# Side chains at the interface of a minibinder and a tyrosine recombinase

The target was a tyrosine-type recombinase/integrase from Bacillales, possibly a single domain of it: MSEEFIDEQSNPMRRIKNLKEEKTVIVTFNDDEVSRIINDLKEETYSNVRDKLILIMLFDTGIRVSELCNIKNDDIVRRHILIHGKGSKQRLVYISNIMRKYMRKYEVLKQERFKKRLQDEIEDYYFLDQSAVRLSRSRINKILKEHCRNAGIRKEVRCSPHDCRHYFAQKQLRNGIDIYSLSRLMGHFDTQVTSKYLRGLEQEDILQIGRLHSPLNGVKIKQVQWRGQND

The starting design was a minibinder of 76 residues: MITFDEKAEEYKNDPEIRKQLPPEIDENGEVFFSVEAFWAFVDSLENKPSNENLLQDMLIFDEIEDELSEEREREQ

The predicted pose of the binder on its target:
């Protein structure tokens, strides 16, 4: 394909109309579908709990699947996760109560599973496969598609990790977050970028919004007891 | 009306969009659009988009970033 570079700063009459005039429908999961996907996961094994937490996190924080794969243990700080995004951007995402519960379960099972391994045999990532190696994006894609299939999700939903981000974005917008705060939560800019649309926003205000508006509030998540008694 | 995937493919291949919002490559080889360039692009619009349309465009460019990153990996 030839690269057509028009090095003109043409006057502002413009092609930007095309962005506004094209209509599209963003089709993503609804709350019932999210509930069915998450509840399809069992909590019987290390991998079951890990995978359930992964899907909860994708829906509840809207992070990219590549960002999730690269979470390091030291990125978990109190009630937040430090997310290292594309272009060296960073942001904090809030850990909701349901996500915290599954993180605690996962961490216990992870410690038990790898307690006999040497430290240099365990990769320094939060999410590990059964061999203590970082999970791949491909593996997470397969997990999501499998549980979407089992949950009978509508055909028009792609069931990709991007659809989890789309769910997060739409749910947060419906919950009243402004578009600029949402942009920061999703990693669309770092904290030092300025624009006339971003005037007056502070990072602390954005983090507080994320704390108050977990997308999974009101989504029914069936919590299976590990041994008939749970924390 | 077109699907989200069709719109993302259209934007990815639009020479006017690529001129005004050129993709960049980070130190890890991942393709991204500069946040500064994105908002300058939005500011250049003759008619400012609604919040819904702005969200849609943000999600479109997220998709394009990943598609371009995957194409780079396959070509290397």
């Amino acid at each position: 394909m030839s690269e057509e570079f028009i090095d003109e700063q043409s006057n502002p009459m413009r092609r930007i109309k095309n962005l506004k005039e094209e209509k599209t429908v963003i089709v993503t999961f609804n709350d019932d579908e999210v509930s069915r996907i998450i509840n399809d996961l069992k909590e019987e094994t290390y991998s079951n709990v890990r995978d359930k937490l992964i899907l909860i996190m994708l829906f509840d924080t809207g992070i990219r699947v590549s960002e999730l794969c690269n979470i390091k243990n030291d990125d978990i700080v109190r009630r937040h996760i430090l997310i290292h995004g594309k272009g060296s951007k960073q942001r904090l995402v809030y850990i909701s109560n349901i996500m915290r519960k599954y993180m605690r379960k996962y961490e216990v099972l992870k410690q038990e599973r790898f307690k006999k391994r040497l430290q240099d045999e365990i990769e320094d990532y939060y999410f590990l496969d059964q061999s203590a190696v970082r999970l791949s994006r491909s593996r997470i894609n397969k997990i999501l598609k499998e549980h979407c299939r089992n949950a009978g999700i509508r055909k028009e939903v792609r069931c990709s990790p991007h659809d989890c981000r789309h769910y997060f974005a739409q749910k947060q917008l419906r919950n009243g977050i402004d578009i600029y705060s949402l942009s920061r939560l999703m990693g669309h800019f770092d904290t030092q970028v300025t624009s006339k649309y971003l005037r007056g926003l502070e990072q602390e205000d954005i983090l507080q919004i994320g704390r108050l508006h977990s997308p999974l509030n009101g989504v029914k998540i069936k919590q299976v007891q590990w041994r008939g008694q749970n924390d | 009306m077109i699907t989200f995937d069709e719109k993302a493919e259209e934007y990815k291949n639009d020479p006017e969009i690529r001129k005004q919002l050129p993709p960049e490559i980070d130190e890890n080889g991942e393709v991204f659009f500069s946040v500064e360039a994105f908002w300058a692009f939005v500011d250049s619009l003759e008619n400012k988009p609604s919040n819904e349309n702005l969200l849609q465009d943000m999600l479109i460019f997220d998709e394009i970033e990943d598609e371009l990153s995957e194409e780079r990996e396959r070509e290397q």

The site included an extended target loop from E22 to I26, a helical surface bearing H166, L173 and I179, and a loop containing H188 and F189. Target R64, K86, R137, R158 and R165 supplied positive charge. The binder laid its N-terminus along the extended loop, brought its third helix up to target F189, and presented hydrophobic and acidic side chains from its fourth helix.

All structures and outcomes described here were computed from models of the interface, and none was measured. Each variant was built on the baseline, the best design up to that point, and compared with it. Residues belong to the binder unless marked as the target's.

## The N-terminus and first helix

After mutation of F to V at position 4, the predicted affinity was about the same. F4, in the first helix, had rested against target I26 and H166. The smaller valine reached only target I26, suggesting that the histidine contact was dispensable.

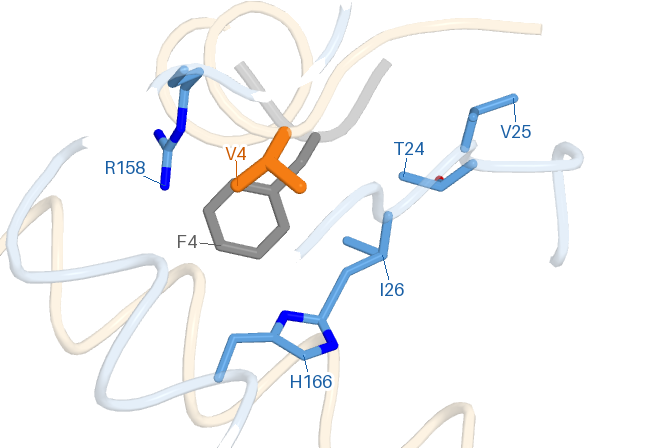
F to V at position 4 near target I26 and H166, with the old side chain gray, the new one orange and target residues blue. The close-ups each come from a single predicted structure, whose polar contacts are dashed; some don't hold up in repeat predictions, and the text doesn't count them.

When I to L at position 2 was tried, modelled binding held steady. Leucine kept a backbone hydrogen bond to target T24 but lost isoleucine's packing against target E22 and its backbone pairing with target K23. This terminal loop appeared to tolerate a looser fit.

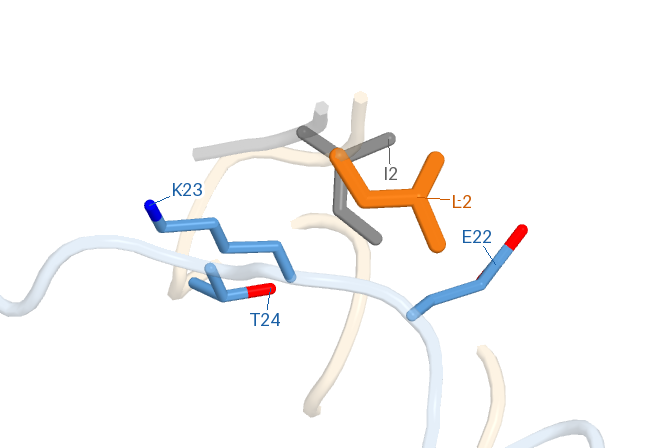
I to L at position 2, beside target E22, K23 and T24.

Mutation of F to Y at position 4 was predicted to be neutral for binding. The ring still lay against target I26 and H166, and tyrosine added a hydrogen bond to that histidine. Such a bond replaces bonds to water, which may explain the lack of a net gain.

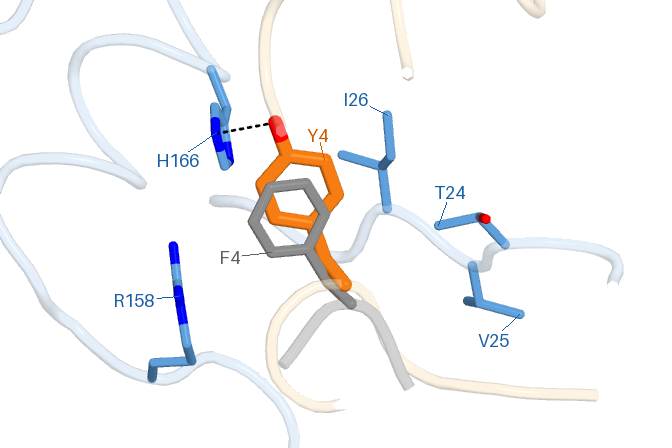
F to Y at position 4, with target I26, R158 and H166.

## The fourth helix and its surroundings

The next variant combined Q to S at position 20, L to I at position 59 and D to E at position 66. The computed outcome was essentially no change in binding. Residue 20 still grazed target I16, and residue 59 still met target H166. The longer E66 kept the salt bridge to target K86 and exchanged its contact with target H162 for a bridge to target R137, so either acid seemed suited to these basic surroundings.

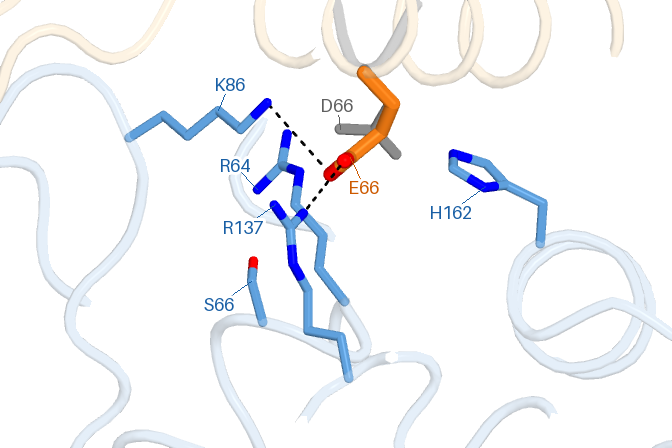
D to E at position 66, among target K86, R137 and H162.

Together, K to L at position 7, N to P at position 51 and M to R at position 58 rendered the design a weaker predicted binder. Previously K7 had touched target T24, N51 had met target I179, and M58 had nestled against target I179, S183 and H188. The variant could not be placed reliably, leaving its contacts unknown. A buried charge at 58 or a helix disturbed by proline could have been responsible, but neither was tested alone.

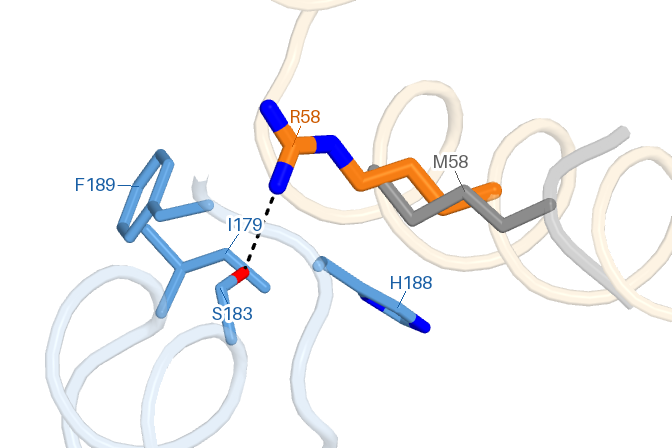
M to R at position 58, with target I179, S183, H188 and F189.

For T to S at position 3, the prediction was binding on a par with the baseline. Both side chains only brushed target T24, so the missing methyl group had probably contributed little. M1 gained a contact with target K23.

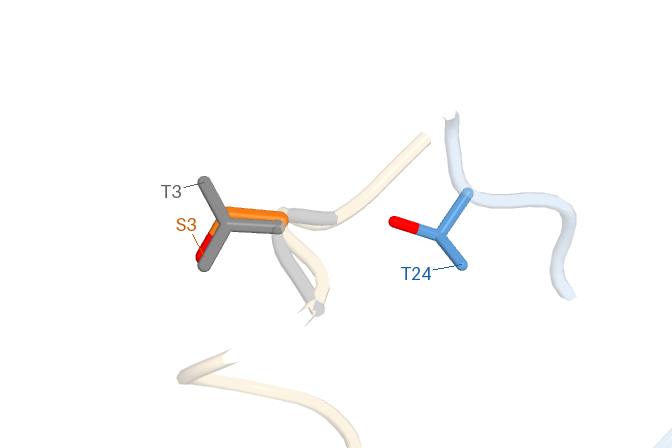
T to S at position 3, next to target T24.

After mutation of E to D at position 73, the computed affinity was much as before. The shorter acid lost the salt bridge to target R137, while binder residues 44 to 46 gained backbone hydrogen bonds with target R15 and I16. Either the bridge mattered little or these gains offset it.

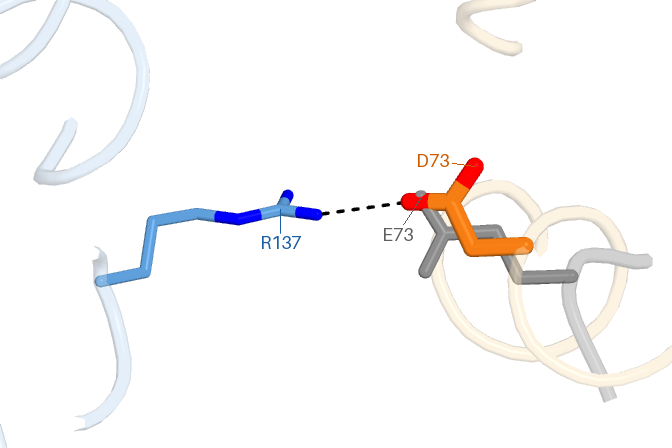
E to D at position 73, with target R137.

When V to I at position 35, Q to L at position 56 and D to E at position 62 were tried together, modelled binding stayed level. I35 remained against target H188 and F189 but left target V193, and L56 kept target I26 but left target T24. E62 preserved the salt bridges to target R64 and R165 and the hydrogen bond to target H188, suggesting room for either acid. New backbone pairing with target V25 brought no overall advantage.

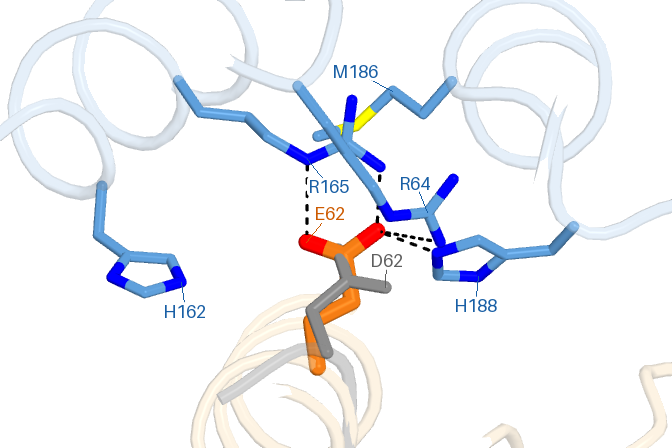
D to E at position 62, among target R64, R165 and H188.

The combination of F to M at position 41, L to V at position 45 and Q to N at position 56 was neutral for predicted binding. Residues 41 and 45 lost their contact with target L19, and N56 only skimmed target T24, where glutamine had packed against target T24 and I26. The binder shifted, and F4 left target I26 and H166. The contacts did not explain why these losses cost so little.

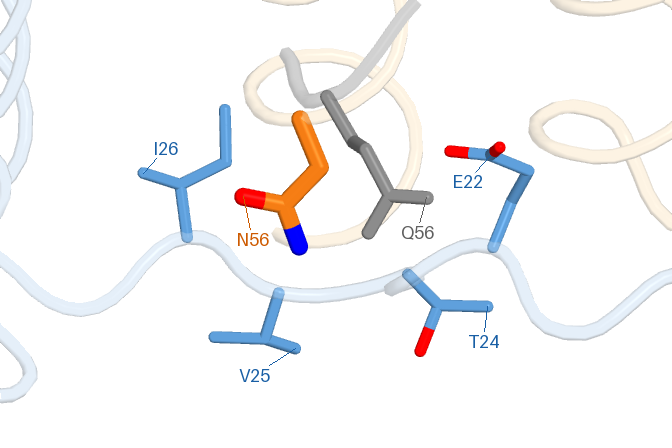
Q to N at position 56, beside target T24 and I26.

Another variant carried I to S at position 2, and the computed result was no appreciable change in binding. The small, polar serine made no lasting contact with the extended target loop. The binder moved, D62 lost its hydrogen bond to target H188, and E36 met target V193. As the leucine variant had suggested, isoleucine was apparently not required here.

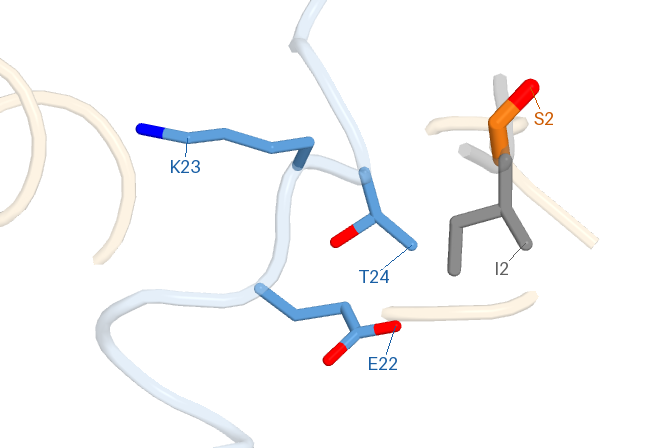
I to S at position 2, with target E22, K23 and T24.

## The third helix and the surrounding charges

Mutation of V to G at position 35 rendered the design a far stronger predicted binder, and it became the baseline. Valine, in the third helix, had pressed against target H188, F189 and V193. Glycine only grazed target F189 and D190, but F38 now packed against target F189, while M1 reached target K23 and Q20 reached target M13.

A plausible reading was that a branched side chain, whether valine or the isoleucine tried earlier, held the target loop away from the helix. Glycine usually costs helix stability, but here the space it opened may have allowed a better fit between aromatic rings.

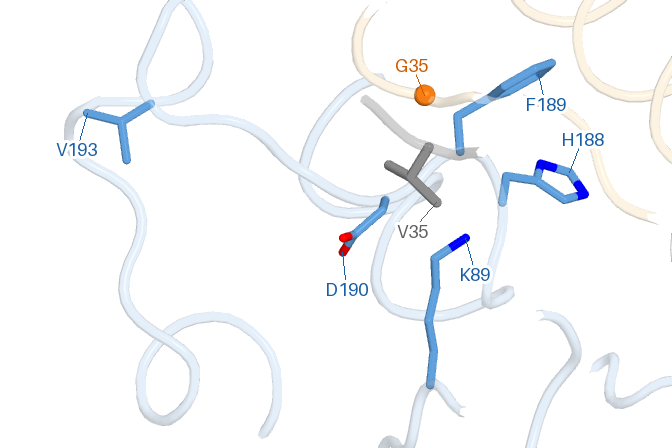
V to G at position 35, near target H188, F189, D190 and V193.

For D to S at position 14, E to D at position 36 and D to Q at position 57, the prediction was weaker binding than the baseline. Residues 14 and 57 had no persistent target contact before or after. E36 had lain against target Q192, which the shorter D36 scarcely reached. Elsewhere Y11 left target L19 and Q20 left target M13, although E46 gained a salt bridge to target K17. The decline could not be assigned to any one mutation.

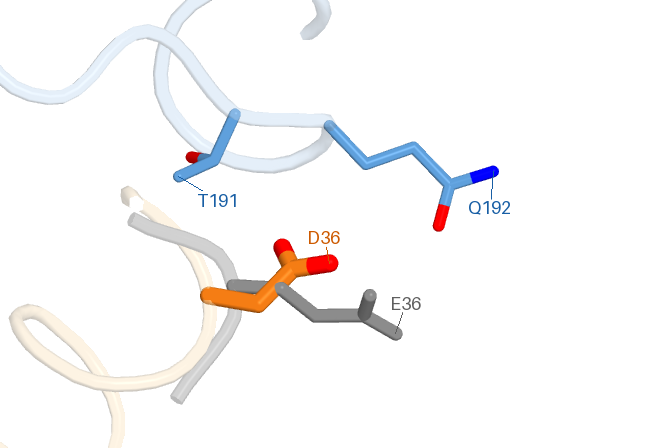
E to D at position 36, beside target T191 and Q192.

After mutation of D to P at position 5, E to R at position 36 and E to R at position 65, the expected affinity was far lower. Proline removed the salt bridge to target R158. R36 hydrogen-bonded to target Q192, but R65 put positive charge beside target R64 and K86, where glutamate had paired with the arginine. The binder also shifted. Repulsion was a likely contributor, although proline in the first helix could have added to the cost.

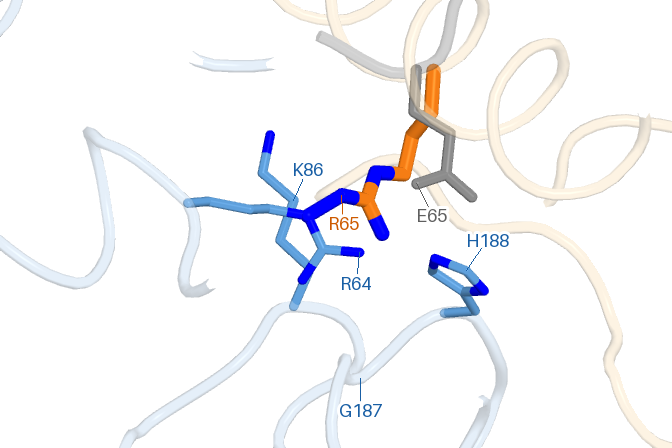
E to R at position 65, with target R64 and K86.

When I to R at position 2, D to A at position 5 and L to M at position 21 were tried, modelled binding held steady and the baseline was retained. R2 turned a packing contact with target E22 into a salt bridge, A5 gave up the bridge to target R158, and M21 reached target F189, which leucine had not. Gains and losses may have cancelled. The result also suggested that losing the D5 bridge was not enough to explain the preceding decline.

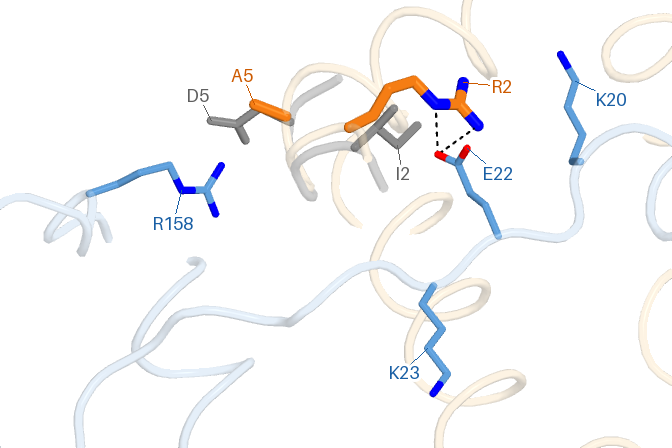
I to R at position 2 and D to A at position 5, with target E22 and R158.

Mutation of F to R at position 33 was predicted to be strongly unfavorable for binding. F33, in a loop, had only lightly touched target F189, and the variant gave no trustworthy arrangement of the complex. So slight a contact did not explain the loss. The ring may instead have supported the binder's own fold.

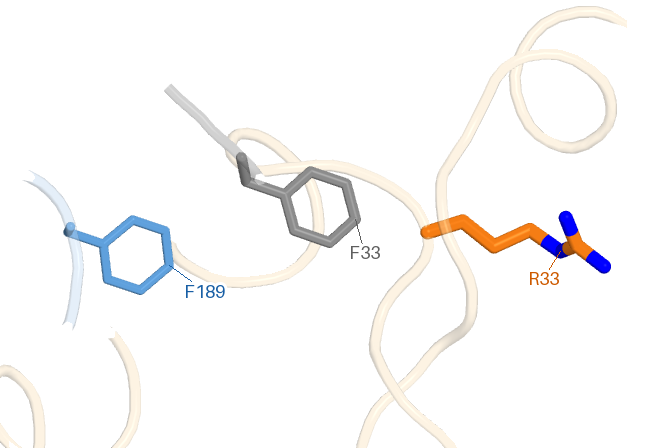
F to R at position 33 near target F189, with the variant laid onto the baseline's pose.

## The extended target loop and the interface rim

A further variant carried Q to A at position 56. The computed outcome was an improvement in binding, and the mutation joined G35 in the baseline. Alanine gave up glutamine's hydrogen bond to the backbone of target T24 but still packed against target T24 and I26. F4 gained backbone pairing with target V25, N53 bonded to the backbone of target E22, and I2 met target T24, while contacts with target M13 were lost.

Alanine favors helices, and its small size probably let the target loop settle closer. The larger leucine and asparagine had brought no gain here, although both had been accompanied by other mutations.

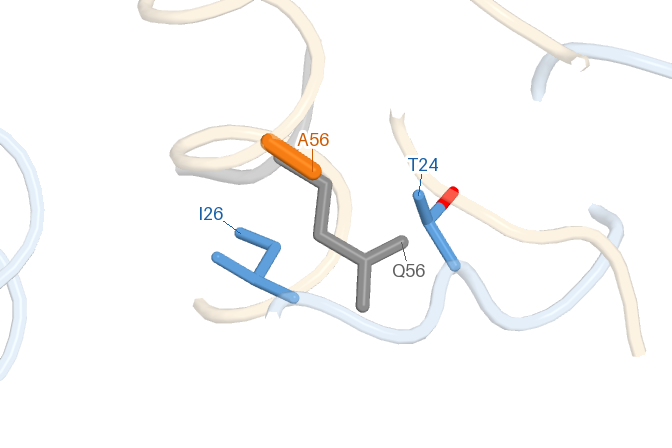
Q to A at position 56, beside target T24 and I26.

Together, T to P at position 3, A to K at position 8 and D to V at position 26 rendered the design a stronger predicted binder, and all three were kept. P3 brushed target T24 and V25 as threonine had, and neighboring F4 gained packing against target T24. Where A8 had made no steady contact, K8 approached the like charge of target R158, and V26 lost aspartate's hydrogen bond and packing with target G87. These contacts did not account for the gain. Proline may have stiffened the N-terminus, but no variant isolated it.

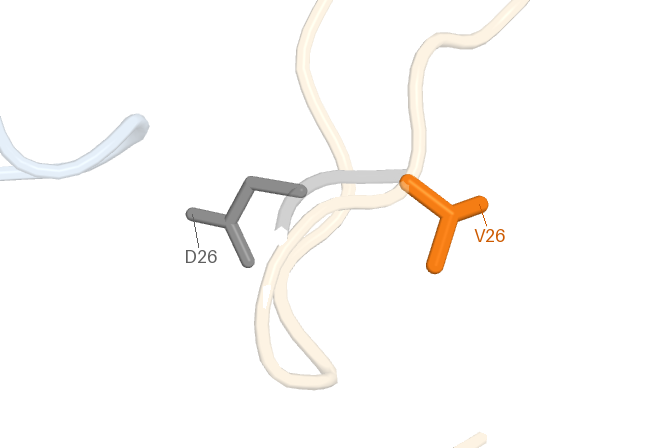
D to V at position 26, with the old binder laid onto the new pose and no target residue near enough to draw.

## The interface as a whole

The best design carried P3, K8, V26, G35 and A56. It had a confidently modelled interface and was predicted to bind far better than the start.

Its sequence was: MIPFDEKKEEYKNDPEIRKQLPPEIVENGEVFFSGEAFWAFVDSLENKPSNENLLADMLIFDEIEDELSEEREREQ

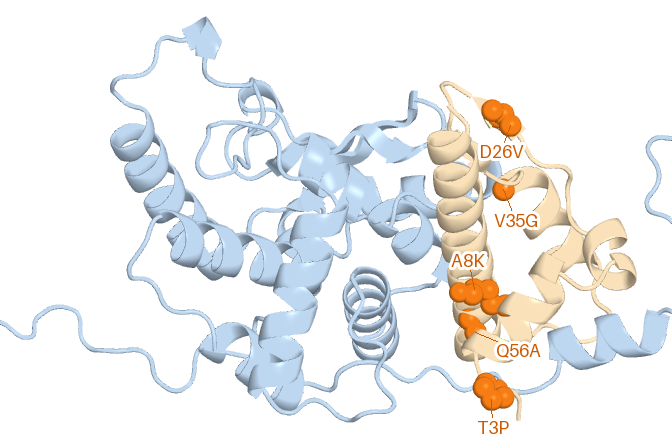
The final complex, with the target pale blue, the binder pale orange and side chains that differ from the start as orange spheres.

The predictions favored a fourth helix with both hydrophobic and acidic surfaces. L54, L55, M58 and L59 covered the target helices around H166, L173 and I179. D62 paired with target R64 and R165, E63 with target R158, and E65 and D66 with target K86. Either acid was tolerated at 62 and 66 in combined variants, and the salt bridge from 73 appeared dispensable.

Beside the target's loops, the predictions favored small residues. With glycine at 35, the aromatic F38, W39 and F61 gathered around target F189. With alanine at 56, the binder's N-terminal backbone paired with target K23 and V25. The exact side chains at 2 and 4 had mattered little.

The models argued against replacing F33 with arginine. Less certainly, because the mutations came in groups, they also disfavored positive charge at 58 or 65 and proline at helical positions 5 or 51. Overall, they favored acids facing the target's basic residues, nonpolar side chains against its helices, and enough room at 35 and 56 for its loops to approach.